Student: How does a nanobody grip a surface where greasy side chains lie among polar and charged ones? Our target, from a TonB-dependent receptor of Alphaproteobacteria, poses that problem across a helix and neighboring strands.

The target sequence is: MRASSTDPLSQFTVDVVFFSGTEQFATETYQVSATTWYMAEQQALHMSVGSAYDNSRIPDLSRTANVRAA

The starting nanobody is: EVQLVESGGGLVQAGGSLRLSCAASGFTVSSYSMGWYRQAPGKQRVVVASIFTNGNTFYPDSVKGRFTISRDNAKNTVYLQMNSLKPEDTAVYYCAKVDTSGGFRVTHWGQGTQVTVSS

Predicted starting complex, target first:
């Protein structure tokens, strides 16, 4: 879904869950203004690159995002 | 072998503009989410622009309206147009390739290009 700059913004609480391989090791929560839940998740994922949990010493680092149910 | 090579950084006065380029090889830029990130001295690396595979973009409030990410698929290059630059934009700017096929992963970073904004 493509968001446009004229669409109204909503506030989302987004949990970003960090993995080393298949092992969940951390969660960070973001408050994000976005037009859709999908855009909120994508924004939170890109913001999470600045997290202390985004650490080059963690093997096979990945993450996923989930918008909390309202 | 994936490579990302940034260029276009330099010294610029506040209010000025720069265009950063990220020349990619070993993959097609339109097939991945791509991002520009910056790291100021003593700070963590933070996103300043993202372009998703569907062409949608994201900018944090600190740069929204001043920075524009774009891609040129024929040249396999991602750009960051930076306007109305401020001293607080001083940082090393990095291009990043993101793979989303098994969770969000930054798979590759460029070497970085220094941007210095003087008052």
């Amino acid at each position: 879904m493509r968001a446009s700059s004229t669409d109204p913004l909503s506030q989302f609480t987004v949990d970003v869950v960090f993995f080393s391989g298949t092992e969940q090791f951390a969660t960070e929560t973001y408050q994000v203004s976005a037009t859709t839940w999908y855009m909120a998740e994508q924004q939170a994922l890109h913001m999470s690159v600045g997290s202390a949990y985004d650490n080059s010493r963690i093997p096979d680092l990945s993450r996923t995002a989930n918008v909390r149910a309202a | 072998e994936v490579q990302l090579v940034e260029s276009g950084g330099g010294l610029v006065q506040a209010g000025g503009s720069l265009r950063l380029s990220c020349a990619a090889s070993g993959f097609t830029v339109s097939s991945y989410s791509m991002g520009w990130y910056r790291q100021a001295p003593g700070k963590q690396r933070v996103v300043v622009a993202s372009i998703f595979t569907n062409g949608n973009t994201f900018y944090p409030d600190s740069v929204k309206g001043r920075f524009t990410i774009s891609r040129d698929n024929a040249k396999n290059t991602v750009y960051l147009q930076m306007n109305s630059l401020k001293p607080e934009d001083t940082a090393v700017y990095y291009c990043a390739k993101v793979d989303t096929s098994g969770g969000f992963r930054v798979t590759h970073w460029g070497q970085g290009t220094q941007v210095t904004v003087s008052s």

Tutor: It has to cover nonpolar surface while leaving buried polar groups with partners. Every structure and binding outcome here is a computer prediction, with nothing measured. Residues are numbered sequentially along each chain, rather than by an antibody scheme.

Student: The first candidate has Ser33Leu in the binder's CDR1 loop and Val106Met in CDR3. How does it compare with the start?

Tutor: It ranks lower. Both mutations add nonpolar bulk, but neither design can be placed reliably on the target, so contacts offer no explanation. The start remains the current lead.

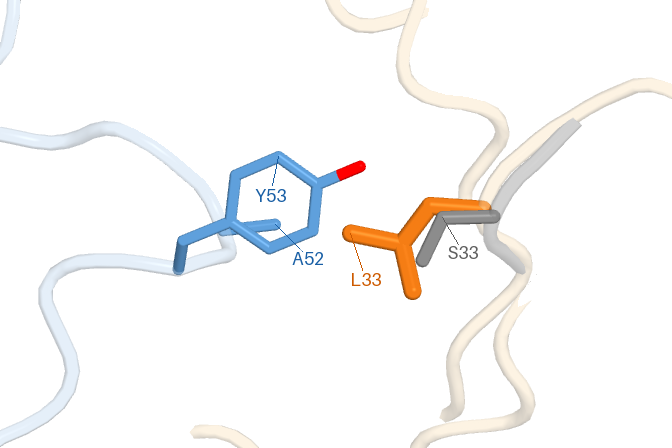
Ser33Leu near target Ala52 and Tyr53, with the old binder overlaid on the new pose, the old side chain gray, the new one orange and target residues blue. Dashes in these pictures mark polar contacts in a single prediction; a bond that most other predictions lack is treated as absent in the text.

Student: What about Gly103Lys, in CDR3?

Tutor: Predicted binding is improved, and this becomes the current lead. The complex now has a well-defined arrangement, with Lys103 lying against target strand residues Phe19, Ser62 and Thr64. Lysine's long hydrocarbon stem plausibly supplies packing that glycine cannot, and replacing glycine may also steady the loop.

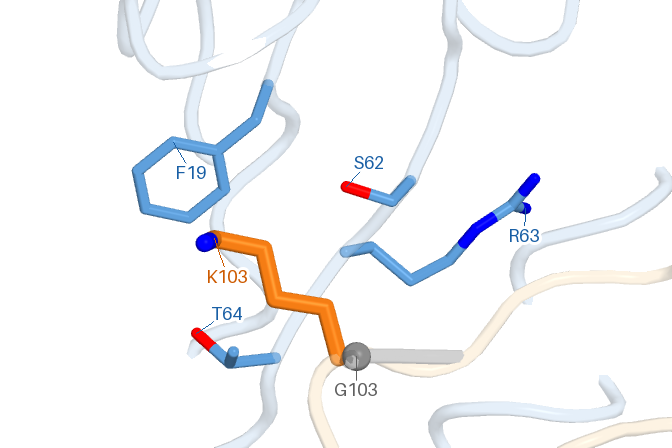
Gly103Lys with target Phe19, Ser62, Arg63 and Thr64.

Student: Next come Phe58Met in CDR2 and Arg105Ile in CDR3.

Tutor: That pair is predicted to bind worse and is dropped. In the current lead, Phe58 rests on Gln43 and Met47 of the target helix, while Arg105 makes a salt bridge to target Asp60 and a hydrogen bond to the Leu61 backbone. Isoleucine's side chain can make neither bond, but the candidate's placement is uncertain, and either mutation could be responsible.

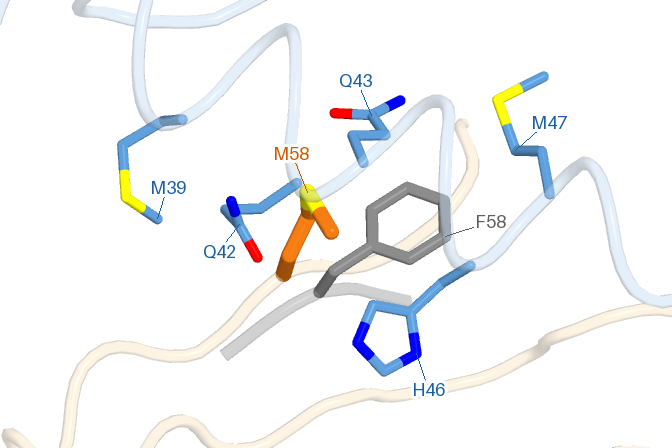
Phe58Met with target Met39, Gln42, Gln43, His46 and Met47.

Student: And Asn54Val in CDR2 with Phe104Trp in CDR3?

Tutor: This candidate ranks far higher, and both mutations carry forward. Asn54 only grazes the target, and Val54 makes no lasting contact. Trp104, like phenylalanine, sits against target Leu45, His46, Val49 and Arg63, with a backbone-to-backbone hydrogen bond to Arg63. Its larger ring may fill the space between helix and strand better, though this pair alone cannot assign credit. Target His46 also switches hydrogen-bond partner, from binder Ser50 to Ser33.

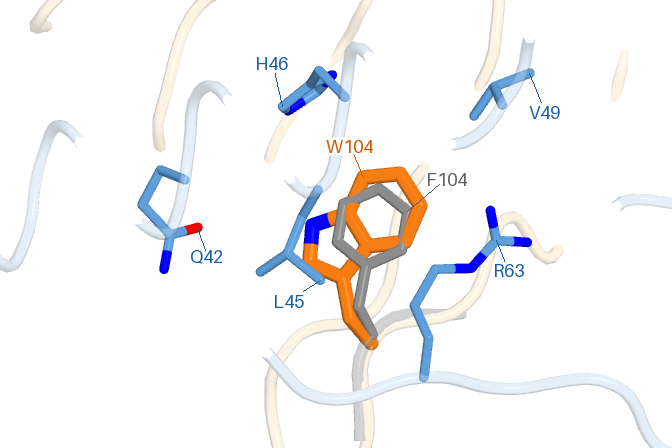
Phe104Trp with target Gln42, Leu45, His46, Val49 and Arg63.

Student: What happens with Val54Asn, a reversal, plus Gly102Arg in CDR3?

Tutor: The calculation favors it, making it the current lead. The restored Asn54 just brushes target Tyr38, and position 102 has no stable target contact before or after. The contacts don't explain this gain.

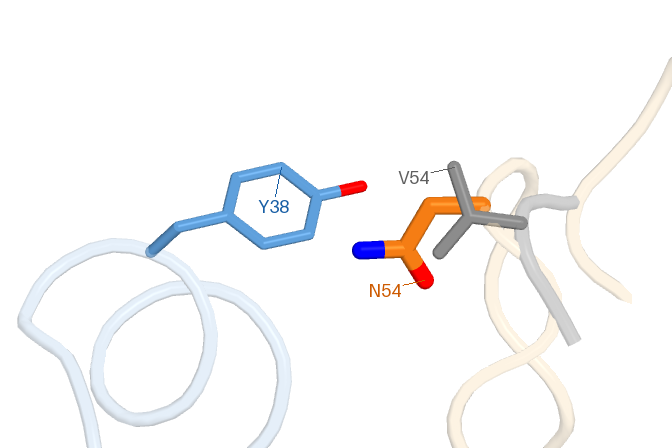
Val54Asn beside target Tyr38.

Student: Does Asn54Asp alone change anything?

Tutor: Predicted binding is essentially unchanged, so Asn54 stays. Aspartate skims target Arg2 and Tyr38 without forming a salt bridge, and binder Arg105 loses its hydrogen bond to target Leu61. Position 54 seems too peripheral for the charge to matter much.

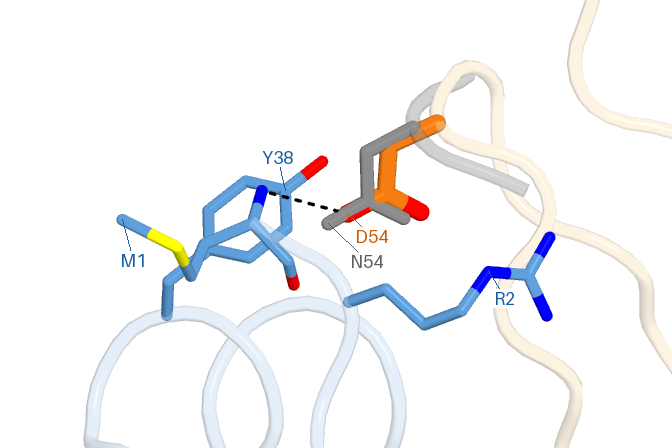
Asn54Asp with target Met1, Arg2 and Tyr38.

Student: How about Lys103Phe together with Arg105His?

Tutor: It is predicted to bind far more weakly. Phe103 touches the same target residues as lysine, but His105 merely leans on target Ser62, without the bonds to Asp60 and Leu61. Histidine is shorter than arginine and mostly neutral, so the missing salt bridge is a likely cause, although Phe103 may contribute.

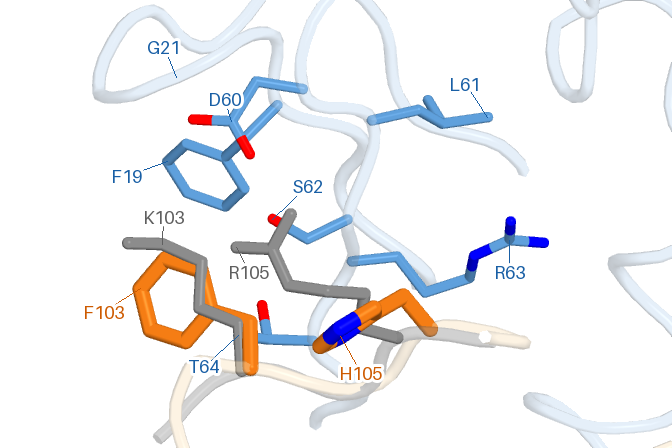
Lys103Phe and Arg105His with target Phe19, Asp60, Leu61, Ser62 and Thr64.

Student: What do Asn54Phe and Phe58Ser do in CDR2?

Tutor: Together they reduce predicted binding. Phe54 gains packing against target Tyr38, Ser58 hydrogen-bonds to target Gln43, and binder Gln44 bonds to the backbone of target Gly50. However, position 58 no longer covers target Met47, and binder Phe52 loses contact with Gln43. The new contacts apparently don't repay the lost aromatic packing on the helix.

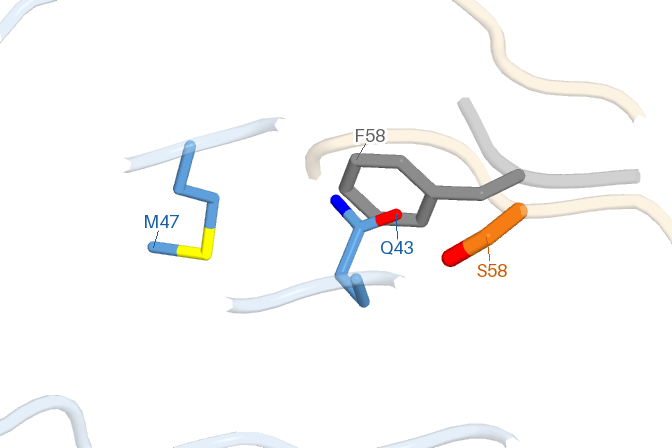
Phe58Ser with target Gln43 and Met47.

Student: And Trp104Gln with Val106Thr in CDR3?

Tutor: That candidate is strongly disfavored by the calculation. Gln104 hydrogen-bonds to target Arg63 but gives up Leu45, His46 and Val49, while Thr106 loses valine's faint contact with Val49. The binder also shifts, rearranging its contacts around target His46. A flexible polar side chain probably covers this largely nonpolar patch poorly, though the two mutations aren't separated.

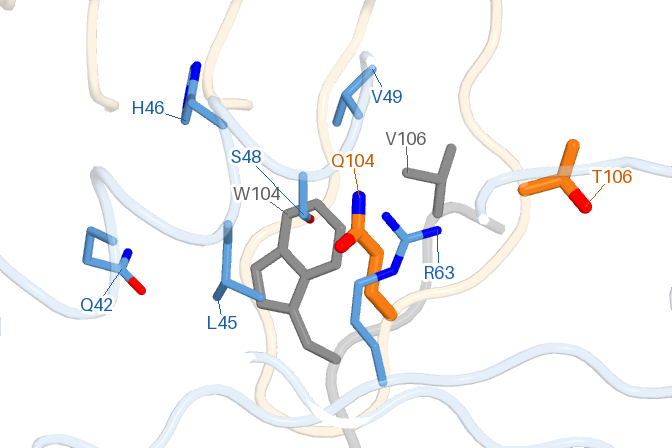
Trp104Gln and Val106Thr with target Leu45, His46, Val49 and Arg63.

Student: What if the only mutation is Trp104Phe?

Tutor: It ranks far lower, which isolates the value of tryptophan. Phe104 keeps the same neighbors and backbone bond, yet binder Ser33 loses its hydrogen bond to target His46, and binder Phe52 loses its packing on target Gln43. I infer that the bigger ring fills the site more fully and helps seat the other loops.

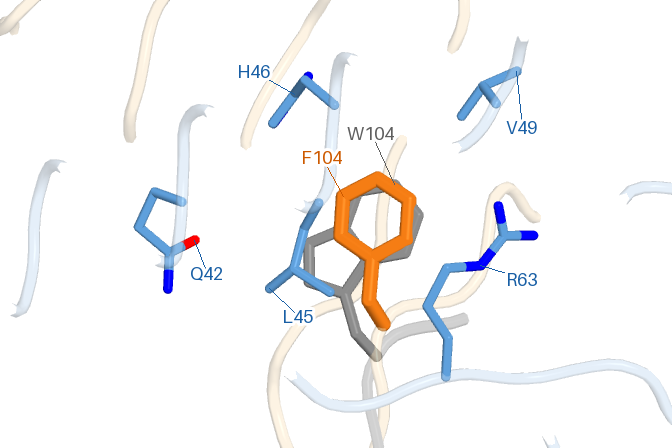
Trp104Phe with target Gln42, Leu45, His46, Val49 and Arg63.

Student: Another candidate combines Phe52Asn in CDR2 with Val106Tyr in CDR3.

Tutor: Predicted binding is greatly reduced, and no reliable pose emerges. In the current lead, Phe52 spans target Met39, Gln42, Gln43 and His46, whereas Val106 hardly reaches Val49. Small, polar asparagine is unlikely to replace that broad contact, and tyrosine might crowd the interface. Either could matter.

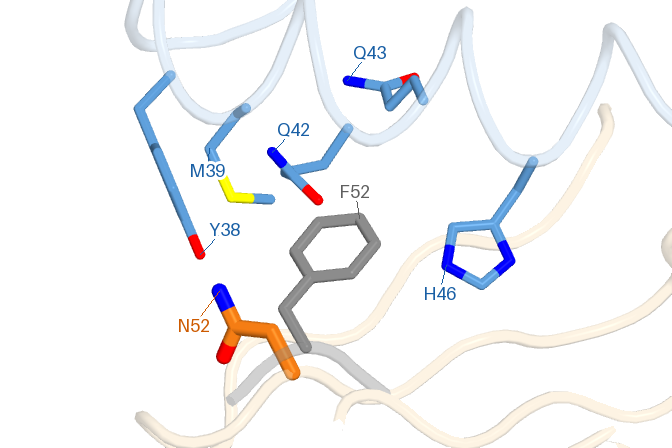
Phe52Asn, overlaid on the earlier design's pose, with target Tyr38, Met39, Gln42, Gln43 and His46.

Student: How does Asn56Asp in CDR2 fare alongside Arg105Met?

Tutor: The pair is predicted to bind much worse. Asp56 still meets target Met39, but Met105 only touches target Ser62, losing the bonds to Asp60 and Leu61. Binder Phe52 and Phe58 also lose contact with target Gln43 and Met47, respectively. Methionine has length without charge, which again suggests that the salt bridge matters, though a new negative charge against Met39 could also be costly.

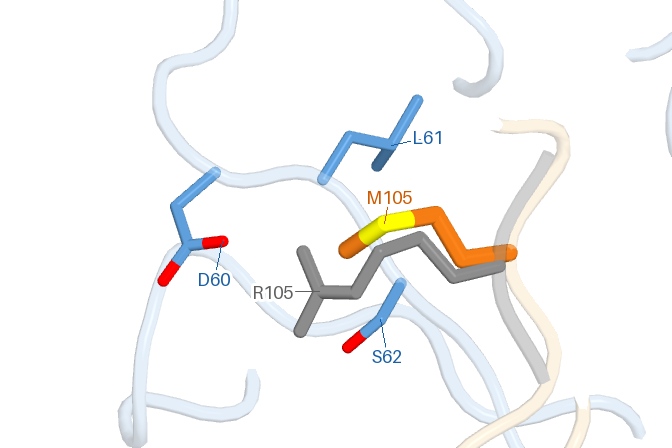
Arg105Met with target Asp60, Leu61 and Ser62.

Student: And Asn56Tyr by itself?

Tutor: It ranks far below the current lead. Both side chains lie against target Met39, so the contacts don't account for the drop. Perhaps this spot has little room for a ring.

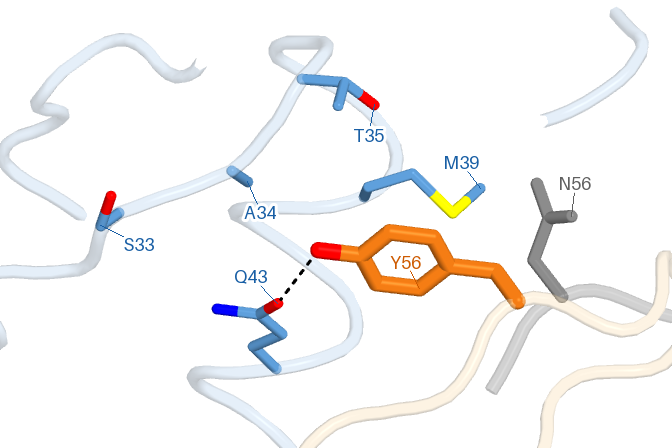
Asn56Tyr with target Ser33, Ala34, Thr35, Met39 and Gln43.

Student: What about reverting two positions, with Lys103Gly and Trp104Phe?

Tutor: Binding is predicted to be much weaker. Gly103 loses the packing on target Phe19 and Ser62 and only brushes Arg63 and Thr64, while Phe104 retains tryptophan's partners. Binder Arg102 gains a salt bridge to target Asp60 and binder Ser50 a hydrogen bond to His46, but Arg105 loses its bond to Leu61. Since Trp104Phe is very costly alone, glycine's share is unclear.

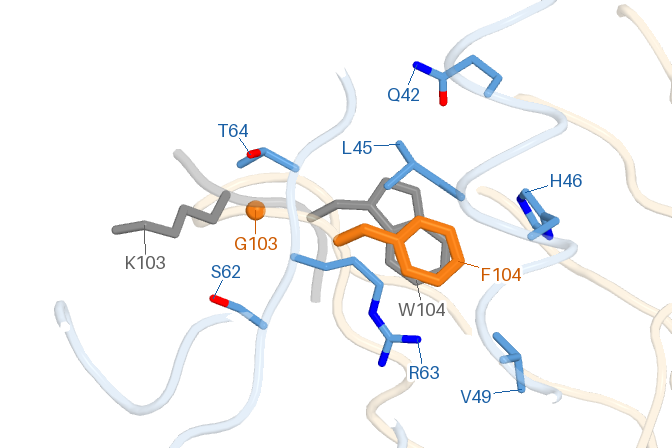
Lys103Gly and Trp104Phe with target Leu45, His46, Val49, Ser62, Arg63 and Thr64.

Student: What does Ser50His do in CDR2?

Tutor: The calculation strongly disfavors it. Ser50 sits directly against target His46, which binder Ser33, Tyr37, Val47, Phe52 and Trp104 also surround. With histidine there, the binder has no dependable placement, plausibly because another ring cannot fit in such close quarters.

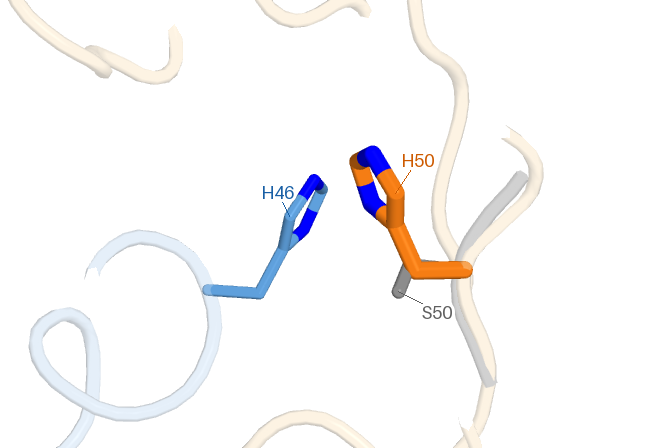
Ser50His, superimposed on the earlier design's pose, with target His46.

Student: And Ser101Arg in CDR3, combined with Trp104Phe?

Tutor: That is predicted to bind far worse. Neither serine nor arginine at 101 holds a target contact. Phe104 keeps its neighbors, but binder Phe52 again loses target Gln43, and the hydrogen bond to target His46 passes from binder Ser33 to Ser50. The added charge doesn't appear to compensate for the smaller ring.

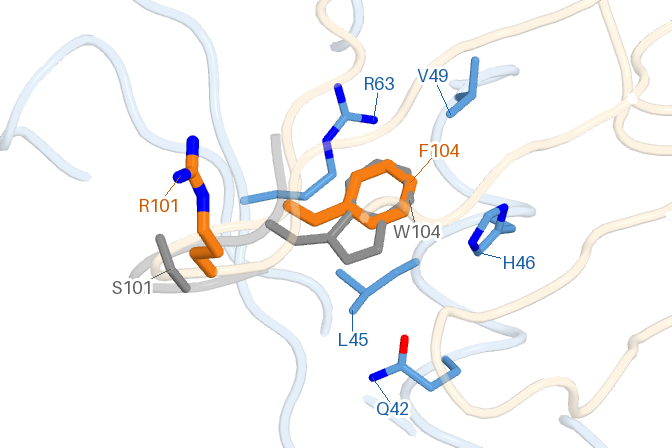
Ser101Arg and Trp104Phe with target Gln42, Leu45, His46, Val49 and Arg63.

Student: Which design ranks highest overall?

Tutor: The fifth candidate, which differs from the start by Gly102Arg, Gly103Lys and Phe104Trp. It is predicted to bind far better than the start, with a confidently modelled interface.

Its sequence is: EVQLVESGGGLVQAGGSLRLSCAASGFTVSSYSMGWYRQAPGKQRVVVASIFTNGNTFYPDSVKGRFTISRDNAKNTVYLQMNSLKPEDTAVYYCAKVDTSRKWRVTHWGQGTQVTVSS

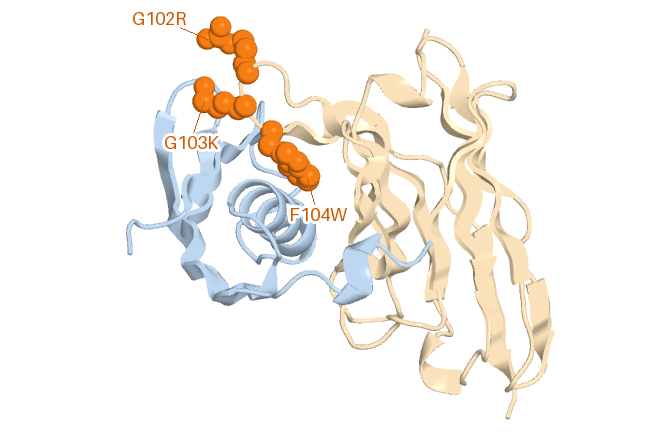
The whole final complex, with the target pale blue, the binder pale orange and side chains that differ from the start as orange spheres.

Student: So what does this target want from a binder?

Tutor: The predictions favor a CDR3 that bridges helix and strand. That means tryptophan at 104 against target Leu45, His46, Val49 and Arg63, and lysine rather than glycine at 103, lying across Phe19, Ser62 and Thr64. Single mutations support both. Arginine at 105, paired with target Asp60, also appears favored, as do phenylalanines at 52 and 58 along the helix, though that evidence comes from paired mutations.

Around target His46, the favored design keeps a small Ser50 and hydrogen bonds from binder Ser33 and Tyr37, while framework Val47 and Trp109 add packing on the helix. Binder position 54 seems more tolerant, and Arg102 has no clear contact role. The predictions argue against bulky rings at 50 or 56, a smaller side chain at 104, losing the positive charge at 105, and trading the aromatic rings at 52 or 58 for small polar groups.